Substitutions in a minibinder against the regulatory protein MerR

The starting design is a helical minibinder of 88 residues, modelled with its first and third helices against the regulatory protein MerR from Hyphomicrobiales.

Starting design: PSDDEIEELKDEFNIMLMELYPILEKVKKNAKKIKKLKAKVKKEVKKFFKKVRKEVPKELAKKIIKNMRGAAKDFLNEIEKDGKKAAQ

Target, possibly one domain of the full protein: MGIRMTAKSKKFLTSRDVKDRLGISDMTLHRWLRSSELKFPRPVVIGRRRFWDESEFERFINARRTSV

Here is the predicted structure of the unmutated complex.
């Protein structure tokens, strides 16, 4: 059993969360998911909803940030 | 319907399309199978729009369907492009 974790960080992002964080539309998210060149993170499907692993999403974004 | 319920409908539609994507990769060298996939996509899209019109008030359903039609058109255009290549 792992260390007791606080419930303050979100481990999964909904489609709404992803769109809100990136400031994109439904159509843009669809196009990014279809882009073989962008390799946008894949969601998992649970029930009728799509969820993105927050750590994977953040790693993807950090890789695109290049240098700061 | 609530904003959450509308997002669920959008996810459900996009999940339906996402389940069809691997089929295109599998059949993209066979023009007959690509034509069958195109017909299947059109059928599933129409079926989903019928569901939305039943479950959602008319004016909101128009907005949601317009959004969903855009994604469906993009995928159907991909299928059409691969159909032309396979027919050469």
């Amino acid at each position: 059993m792992g260390i007791r974790m606080t419930a303050k960080s979100k481990k999964f992002l909904t489609s709404r969360d992803v769109k809100d964080r990136l400031g994109i539309s439904d159509m843009t998210l669809h196009r990014w998911l279809r882009s073989s060149e962008l390799k946008f993170p894949r969601p998992v499907v649970i029930g009728r909803r799509r969820f993105w692993d927050e750590s994977e999403f953040e790693r993807f974004i950090n890789a695109r940030r290049t240098s700061v | 319907p609530s904003d959450d319920e509308i997002e669920e409908l959008k996810d459900e539609f996009n999940i339906m399309l996402m389940e069809l994507y691997p089929i295109l990769e599998k059949v993209k060298k066979n023009a007959k199978k690509i034509k069958k996939l195109k017909a299947k996509v059109k059928k599933e899209v129409k079926k989903f729009f019928k569901k939305v019109r039943k479950e959602v008030p008319k004016e909101l359903a128009k907005k949601i369907i317009k959004n969903m039609r855009g994604a469906a058109k993009d995928f159907l255009n991909e299928i059409e492009k691969d159909g032309k290549k396979a027919a050469q």

On binder helix 1, Glu8, Asp11, Asn14 and Ile15 lie along the target's positively charged Arg48, Arg49 and Arg50, while Glu7 and Lys10 form salt bridges with target Lys19 and Asp26. Binder helix 3 sets Ala71, Asp74 and Glu78 against a target helix bearing Met27, His30, Arg31 and Arg34.

All structures and binding effects here are computed, not measured. Each trial modifies the best design so far, called the parent, and is compared with it.

Q: Do Asp4Thr and Asp11Met, both in helix 1, disrupt the binder's association with the target?

A: Yes, association is predicted to be severely disrupted. In the parent, binder Asp4 only grazes target Arg16 and Arg49, but Asp11 forms a salt bridge with target Arg50 and hydrogen bonds to Ser15 and the Arg50 backbone. The variant cannot be placed reliably, so its contacts are unknown. A likely cause is that methionine cannot do the polar work of a carboxylate. The parent stays.

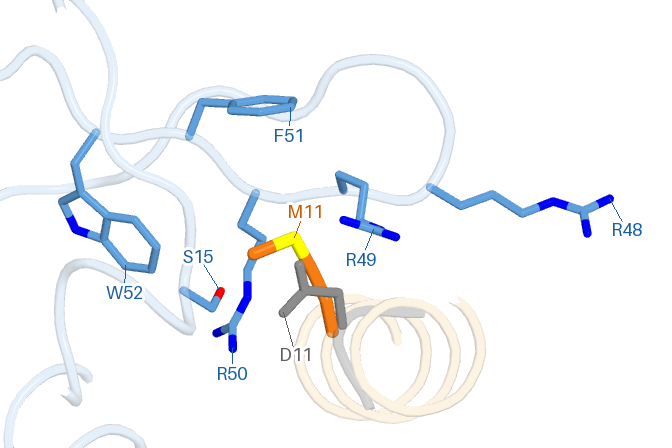
Asp11Met overlaid on the parent's pose, with the old side chain gray, the new one orange, and target residues including Ser15, Arg49 and Arg50 blue. Dashes in these pictures mark polar contacts in a single prediction; a bond that most other predictions lack is treated as absent in the text.

Q: Is the helix 3 pair Gly70Val and Gly83Leu harmful or helpful?

A: Very harmful, the prediction suggests, and the pair is dropped. Binder Gly70 originally brushes target Met27, while Gly83 has no lasting target contact. No dependable arrangement emerges for the variant. A branched valine may crowd a spot where glycine lets the helices approach closely, though the leucine could also contribute.

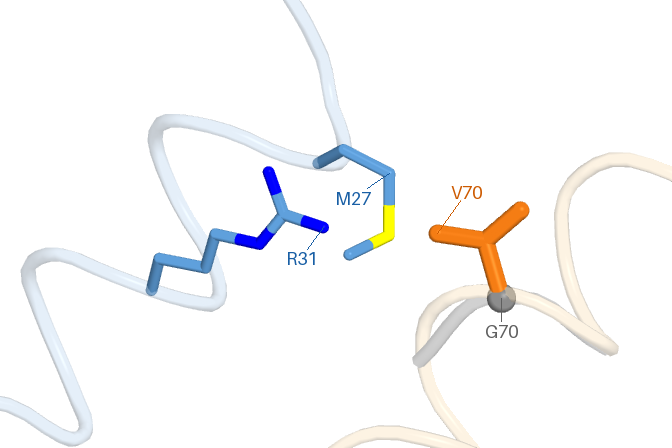
Gly70Val overlaid on the parent's pose, beside target Met27 and Arg31.

Q: Which label fits Asn67His with Asp74Glu, both in helix 3: beneficial, detrimental, or neutral?

A: Detrimental to predicted binding, so the parent stands. Binder Asn67 lightly touches target Asp26 and Met27, whereas histidine finds no steady partner. Binder Glu74 keeps the aspartate's contact with target Met27 and its salt bridge to Arg31, and also rests against that arginine. Suspicion therefore leans toward the histidine, without proof.

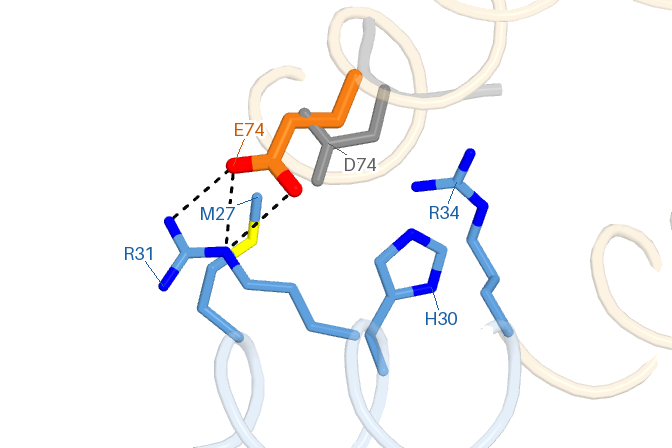
Asp74Glu with target Met27, His30, Arg31 and Arg34.

Q: Is binding better after Asn14Phe in helix 1 and Asp74Glu in helix 3, or not?

A: Better, yes, as modelled, and both substitutions enter the new parent. Binder Asn14 lay against target Arg50 alone, while phenylalanine also reaches Asp26 and His30. Binder Glu74 retains the salt bridge to target Arg31 but leaves Met27, which binder Ala71 now meets. A broad aromatic ring suits the flat faces of histidine and arginine and plausibly explains the gain, although this trial does not separate the substitutions.

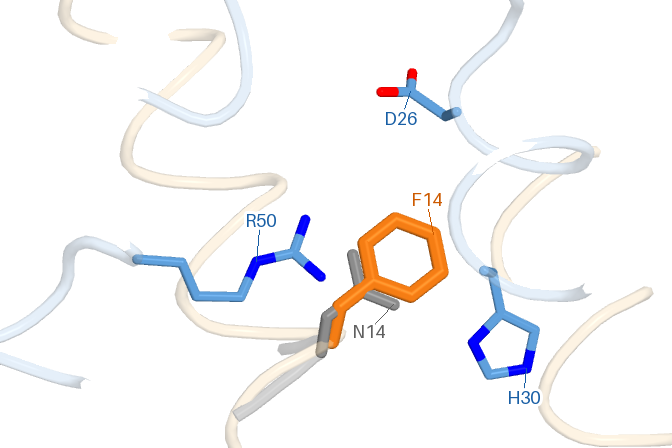
Asn14Phe with target Asp26, His30 and Arg50.

Q: If Phe14Thr and Ala71Met went into the binder, would the complex be more or less stable?

A: Much less stable, by prediction, and neither is kept. In the parent, Phe14 spans target Asp26, His30 and Arg50, and binder Ala71 sits against target Met27 and His30. The variant has no trustworthy placement. Threonine is probably too short to replace the ring, and methionine may be too large for the alanine's space.

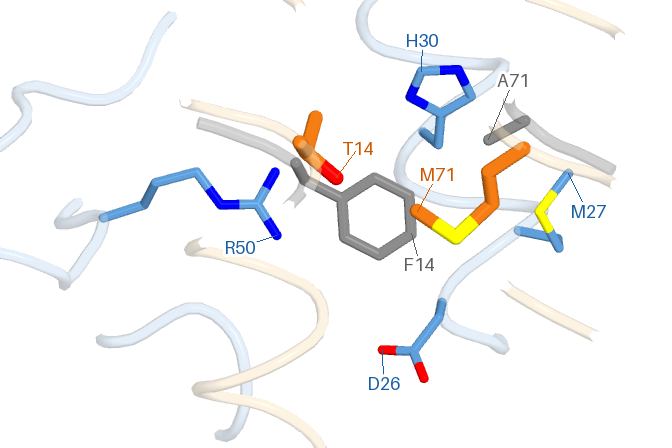
Phe14Thr and Ala71Met overlaid on the parent's pose, with target Asp26, Met27, His30 and Arg50.

Q: Up, down, or flat: binding after Phe14Leu and Asn67Leu?

A: Predicted binding is sharply down, and the parent remains. The substitutions remove the ring lying against target Asp26, His30 and Arg50 and an amide skimming target Met27. Where the leucines would sit is unresolved. Hydrophobicity alone may be insufficient at binder position 14, though the change at 67 clouds that inference.

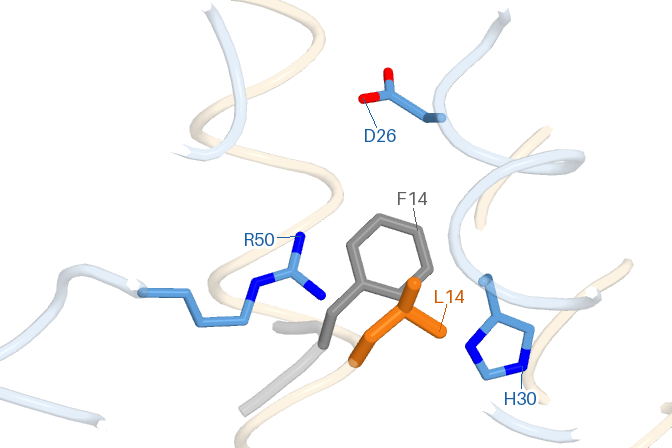
Phe14Leu overlaid on the parent's pose, with target Asp26, His30 and Arg50.

Q: Do Asp3Gln and Asp11Gln in helix 1 disrupt association with the target?

A: Yes, computed association is badly disrupted, so both are discarded. Binder Asp3 has only a glancing contact with target Arg16, making Asp11 the likelier source of the loss. No reliable complex results. Glutamine can form hydrogen bonds, but it is longer and uncharged, which may suit target Ser15 and Arg50 poorly.

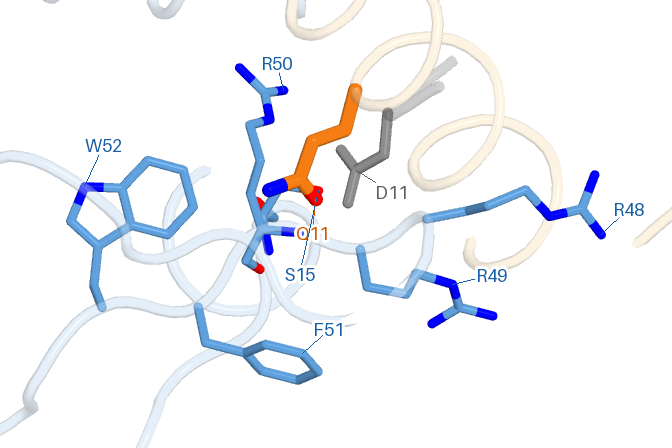
Asp11Gln overlaid on the parent's pose, near target Ser15, Arg49 and Arg50.

Q: Is Glu8Tyr with Asp11Phe in helix 1 harmful or helpful?

A: Very harmful, apparently, to predicted binding, and the parent is retained. Binder Glu8 lies along target Arg48 and Arg49 and pairs with the charge of Arg48, as binder Asp11 does with target Arg50. The variant's position is uncertain. Aromatic rings can stack on arginines, but here they seem a poor exchange for the acids.

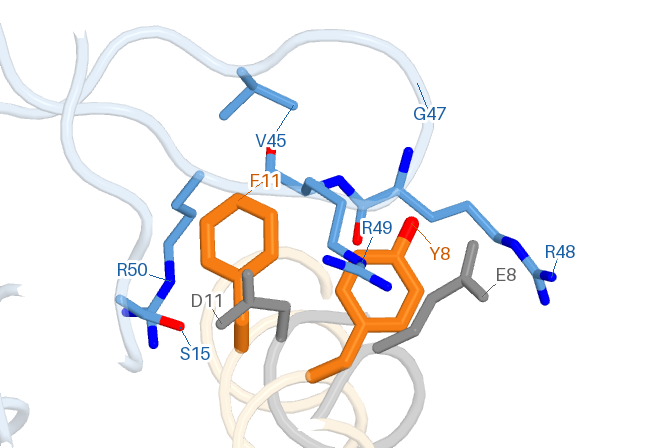
Glu8Tyr and Asp11Phe overlaid on the parent's pose, near target Ser15, Arg48, Arg49 and Arg50.

Q: Is Phe14Asn with Asn67Glu best labelled beneficial, detrimental, or neutral?

A: Strongly detrimental in the prediction, so neither carries forward. Back at binder position 14, asparagine keeps target Arg50 but gives up Asp26 and His30. Binder Glu67 trades a faint contact with target Met27 for a place near Asp26, where like charges should repel. Binder Glu8 and Ala71 also lose their packing against target Arg48 and Met27, respectively, although binder Glu74 picks up the methionine. Lost packing and repulsion probably both matter.

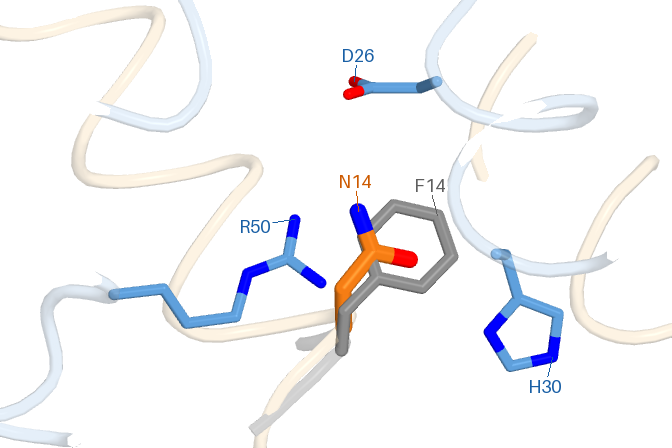
Phe14Asn with target Asp26, His30 and Arg50.

Q: Is binding better after Gly70Val and Glu78Tyr in helix 3, or not?

A: It is predicted to be far worse, and the parent holds. Tyrosine cannot reproduce the salt bridge from binder Glu78 to target Arg34, and valine again adds bulk beside target Met27. No convincing complex is found. Both pairings of Gly70Val have fared badly, which suggests limited room there without isolating the cause.

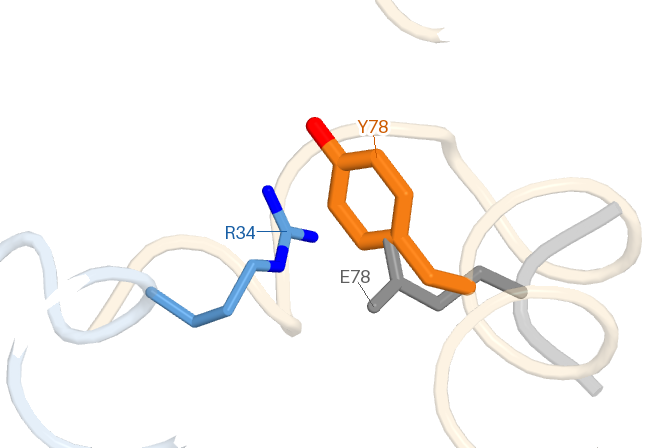
Glu78Tyr overlaid on the parent's pose, beside target Arg34.

Q: If Phe48His in helix 2 and Met68Phe in helix 3 went into the binder, would the complex be more or less stable?

A: More stable, as computed, and this variant becomes the parent. Neither position contacts the target steadily, before or after. Elsewhere, binder Met18 shifts from target Pro43 to Leu33 and Arg34, while binder Glu8 and Phe14 lose their packing against target Arg48 and Arg50, respectively. The substitutions may adjust how the binder's helices fit together, but the contacts do not establish why that helps or which substitution is responsible.

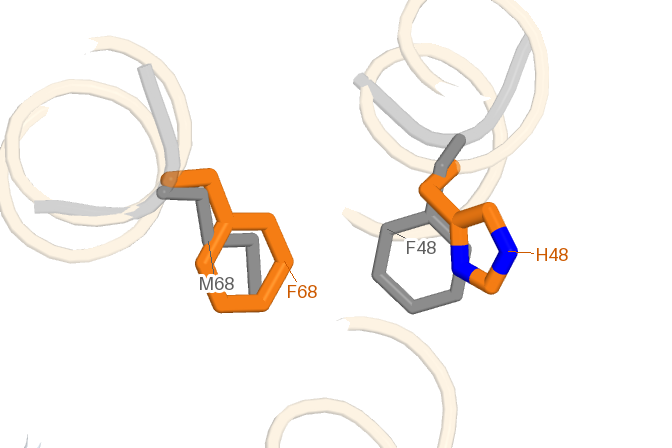
Phe48His and Met68Phe in the binder, with no target residue near enough to show.

Q: Up, down, or flat: binding after Ile6Val in helix 1 and Asn67Gly in helix 3?

A: About flat in the prediction, so the parent is unchanged. Binder position 6 has no steady target contact with either side chain. Binder Asn67 now rests on target Met27, and glycine reduces that to a light touch. Binder Glu74 gains contact with that methionine, while binder Met18 loses target Leu33 and Arg34. The asparagine side chain appears dispensable.

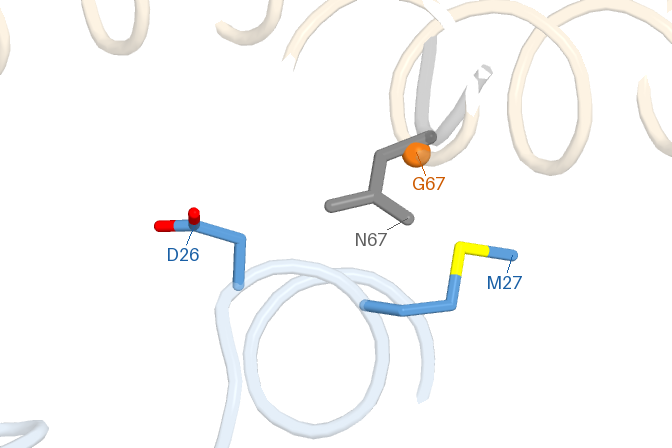
Asn67Gly with target Asp26 and Met27.

Q: Do Asp11Tyr and Ile15Met in helix 1 disrupt association with the target?

A: Yes, modelled association suffers greatly, and the pair is rejected. In this parent, Asp11 forms salt bridges with target Arg49 and Arg50 alongside its hydrogen bonds, and binder Ile15 nestles against target Val45, Arg48, Arg49 and Arg50. The new contacts cannot be assigned. Losing the aspartate fits the earlier results, though flexible methionine may also fill the isoleucine's site less well.

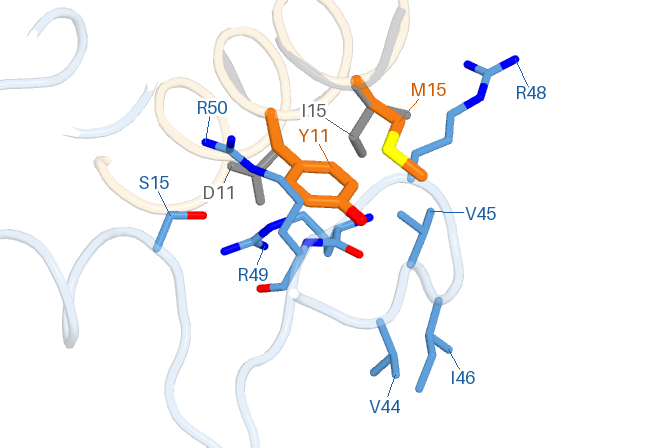
Asp11Tyr and Ile15Met overlaid on the parent's pose, near target Ser15, Val45, Arg49 and Arg50.

Q: Is Glu19Asn in helix 1 with Ala71Gly in helix 3 harmful or helpful?

A: Very harmful, judging by the prediction, so the parent continues. Binder Glu19 has no regular target partner, while Ala71 leans on target Met27. The variant settles into no reliable position. Glycine removes the contacting methyl group and tends to destabilize helices, and either effect could explain the loss.

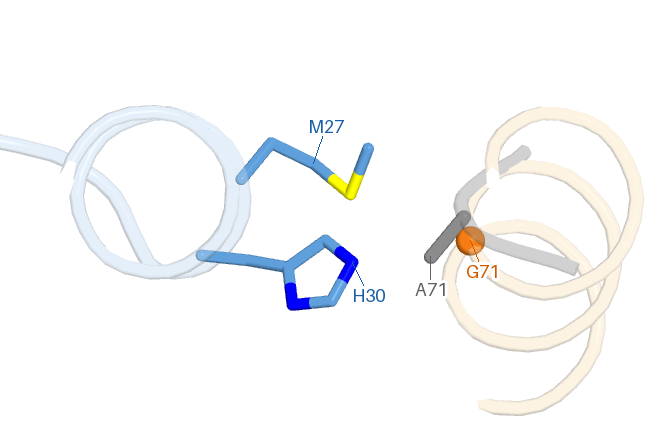
Ala71Gly overlaid on the parent's pose, with target Met27 and His30.

Q: Which label fits Val27Ile in helix 1 with Ala71Gly: beneficial, detrimental, or neutral?

A: Detrimental, by a wide predicted margin, and neither is adopted. Binder Val27 makes no sustained target contact, the methyl facing target Met27 is again removed, and the placement is again uncertain. The same result with a different companion strengthens the case against Ala71Gly.

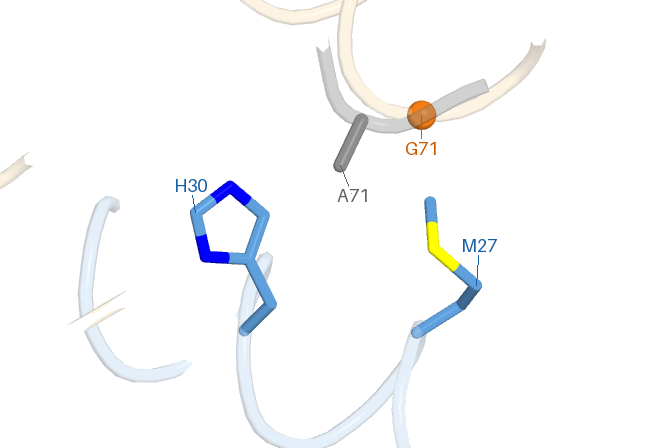
Ala71Gly in this variant, overlaid on the parent's pose beside target Met27 and His30.

Q: Is binding better after Glu12Gln and Phe14Gln in helix 1, or not?

A: It is expected to be much worse, leaving the parent in place. Binder Glu12 lies against target Arg48 and forms a salt bridge with it, while binder Phe14 covers target Asp26 and His30. The variant yields no credible arrangement. Glutamine offers neither the charge nor the ring, and either loss could be responsible.

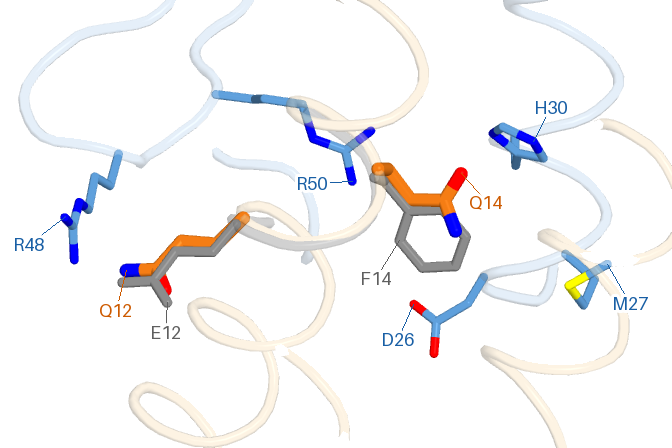
Glu12Gln and Phe14Gln overlaid on the parent's pose, near target Asp26, His30 and Arg48.

Q: If Val27Ile in helix 1 and Glu55Ala in helix 2 went into the binder, would the complex be more or less stable?

A: Less stable, as modelled, and the parent is kept. Neither position has a steady target contact before or after, so the contacts do not explain the result. An effect within the binder's fold is possible. The loss is milder than when Val27Ile accompanies Ala71Gly, again pointing to the glycine in that trial.

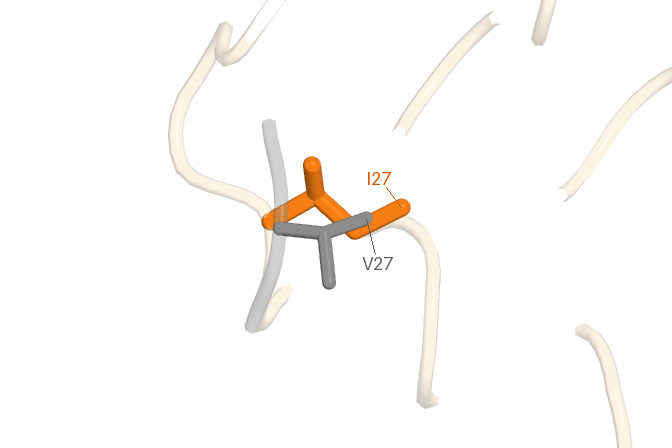
Val27Ile in the binder, with no target residue near enough to show.

Q: Up, down, or flat: binding after Glu7Tyr in helix 1 and Asn67Val in helix 3?

A: Far down in the prediction, so both are set aside. Binder Glu7 rests against target Arg16 and forms a salt bridge with Lys19, despite the nearby negative charge of target Asp26. Binder Asn67 touches target Met27. The variant cannot be positioned with confidence. Losing the salt bridge may outweigh any relief from repulsion, and valine may also suit the helix poorly.

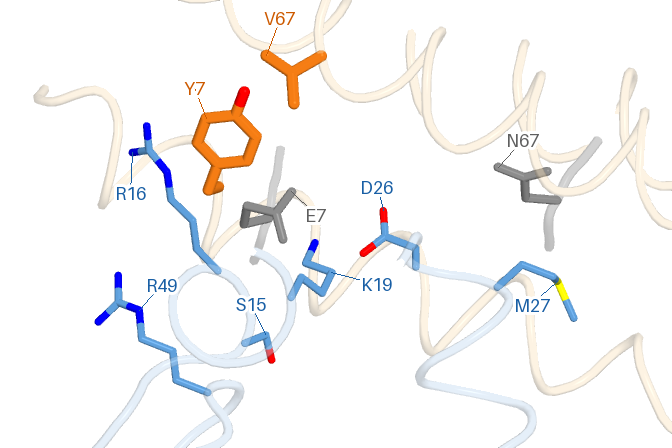
Glu7Tyr and Asn67Val overlaid on the parent's pose, near target Arg16, Lys19, Asp26 and Met27.

The best design overall comes from the eleventh trial and carries Asn14Phe, Phe48His, Met68Phe and Asp74Glu. It is predicted to bind far better than the starting design, with a confidently modelled interface.

Final design: PSDDEIEELKDEFFIMLMELYPILEKVKKNAKKIKKLKAKVKKEVKKHFKKVRKEVPKELAKKIIKNFRGAAKEFLNEIEKDGKKAAQ

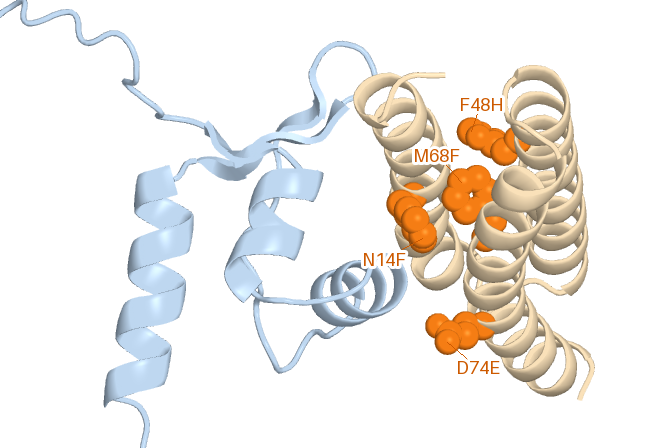
The final complex, with the target pale blue, the binder pale orange, and side chains that differ from the start as orange spheres.

Against this arginine-rich surface, the predictions favor well-placed acids. The clearest case is binder Asp11, which engages target Ser15, Arg49 and Arg50. Every variant replacing it, with methionine, glutamine, phenylalanine or tyrosine, fares far worse. Around it, binder Asp4, Glu7 and Glu12 pair with target Arg49, Lys19 and Arg48, respectively, and binder Lys10 complements target Asp26. On helix 3, Glu74 pairs with target Arg31 and Arg34, sharing the latter with binder Glu78.

For packing, the predictions favor an aromatic ring at binder position 14 against target Asp26 and His30, and small residues, binder Gly70 and Ala71, near target Met27. The final model also sets binder Ile15 against target Val45 and the nearby arginines, and binder Leu17, Met18 and Tyr21 along the target patch of His30, Leu33 and Arg34. Binder His48 and Phe68 are favored as a pair despite lacking steady target contacts.

The predictions argue against neutralizing the interface acids, trading the ring at binder position 14 for a smaller side chain, adding bulk at 70, resizing Ala71, or placing an acid at 67 near target Asp26. Because every trial changes two residues, each of these single-position preferences remains an inference.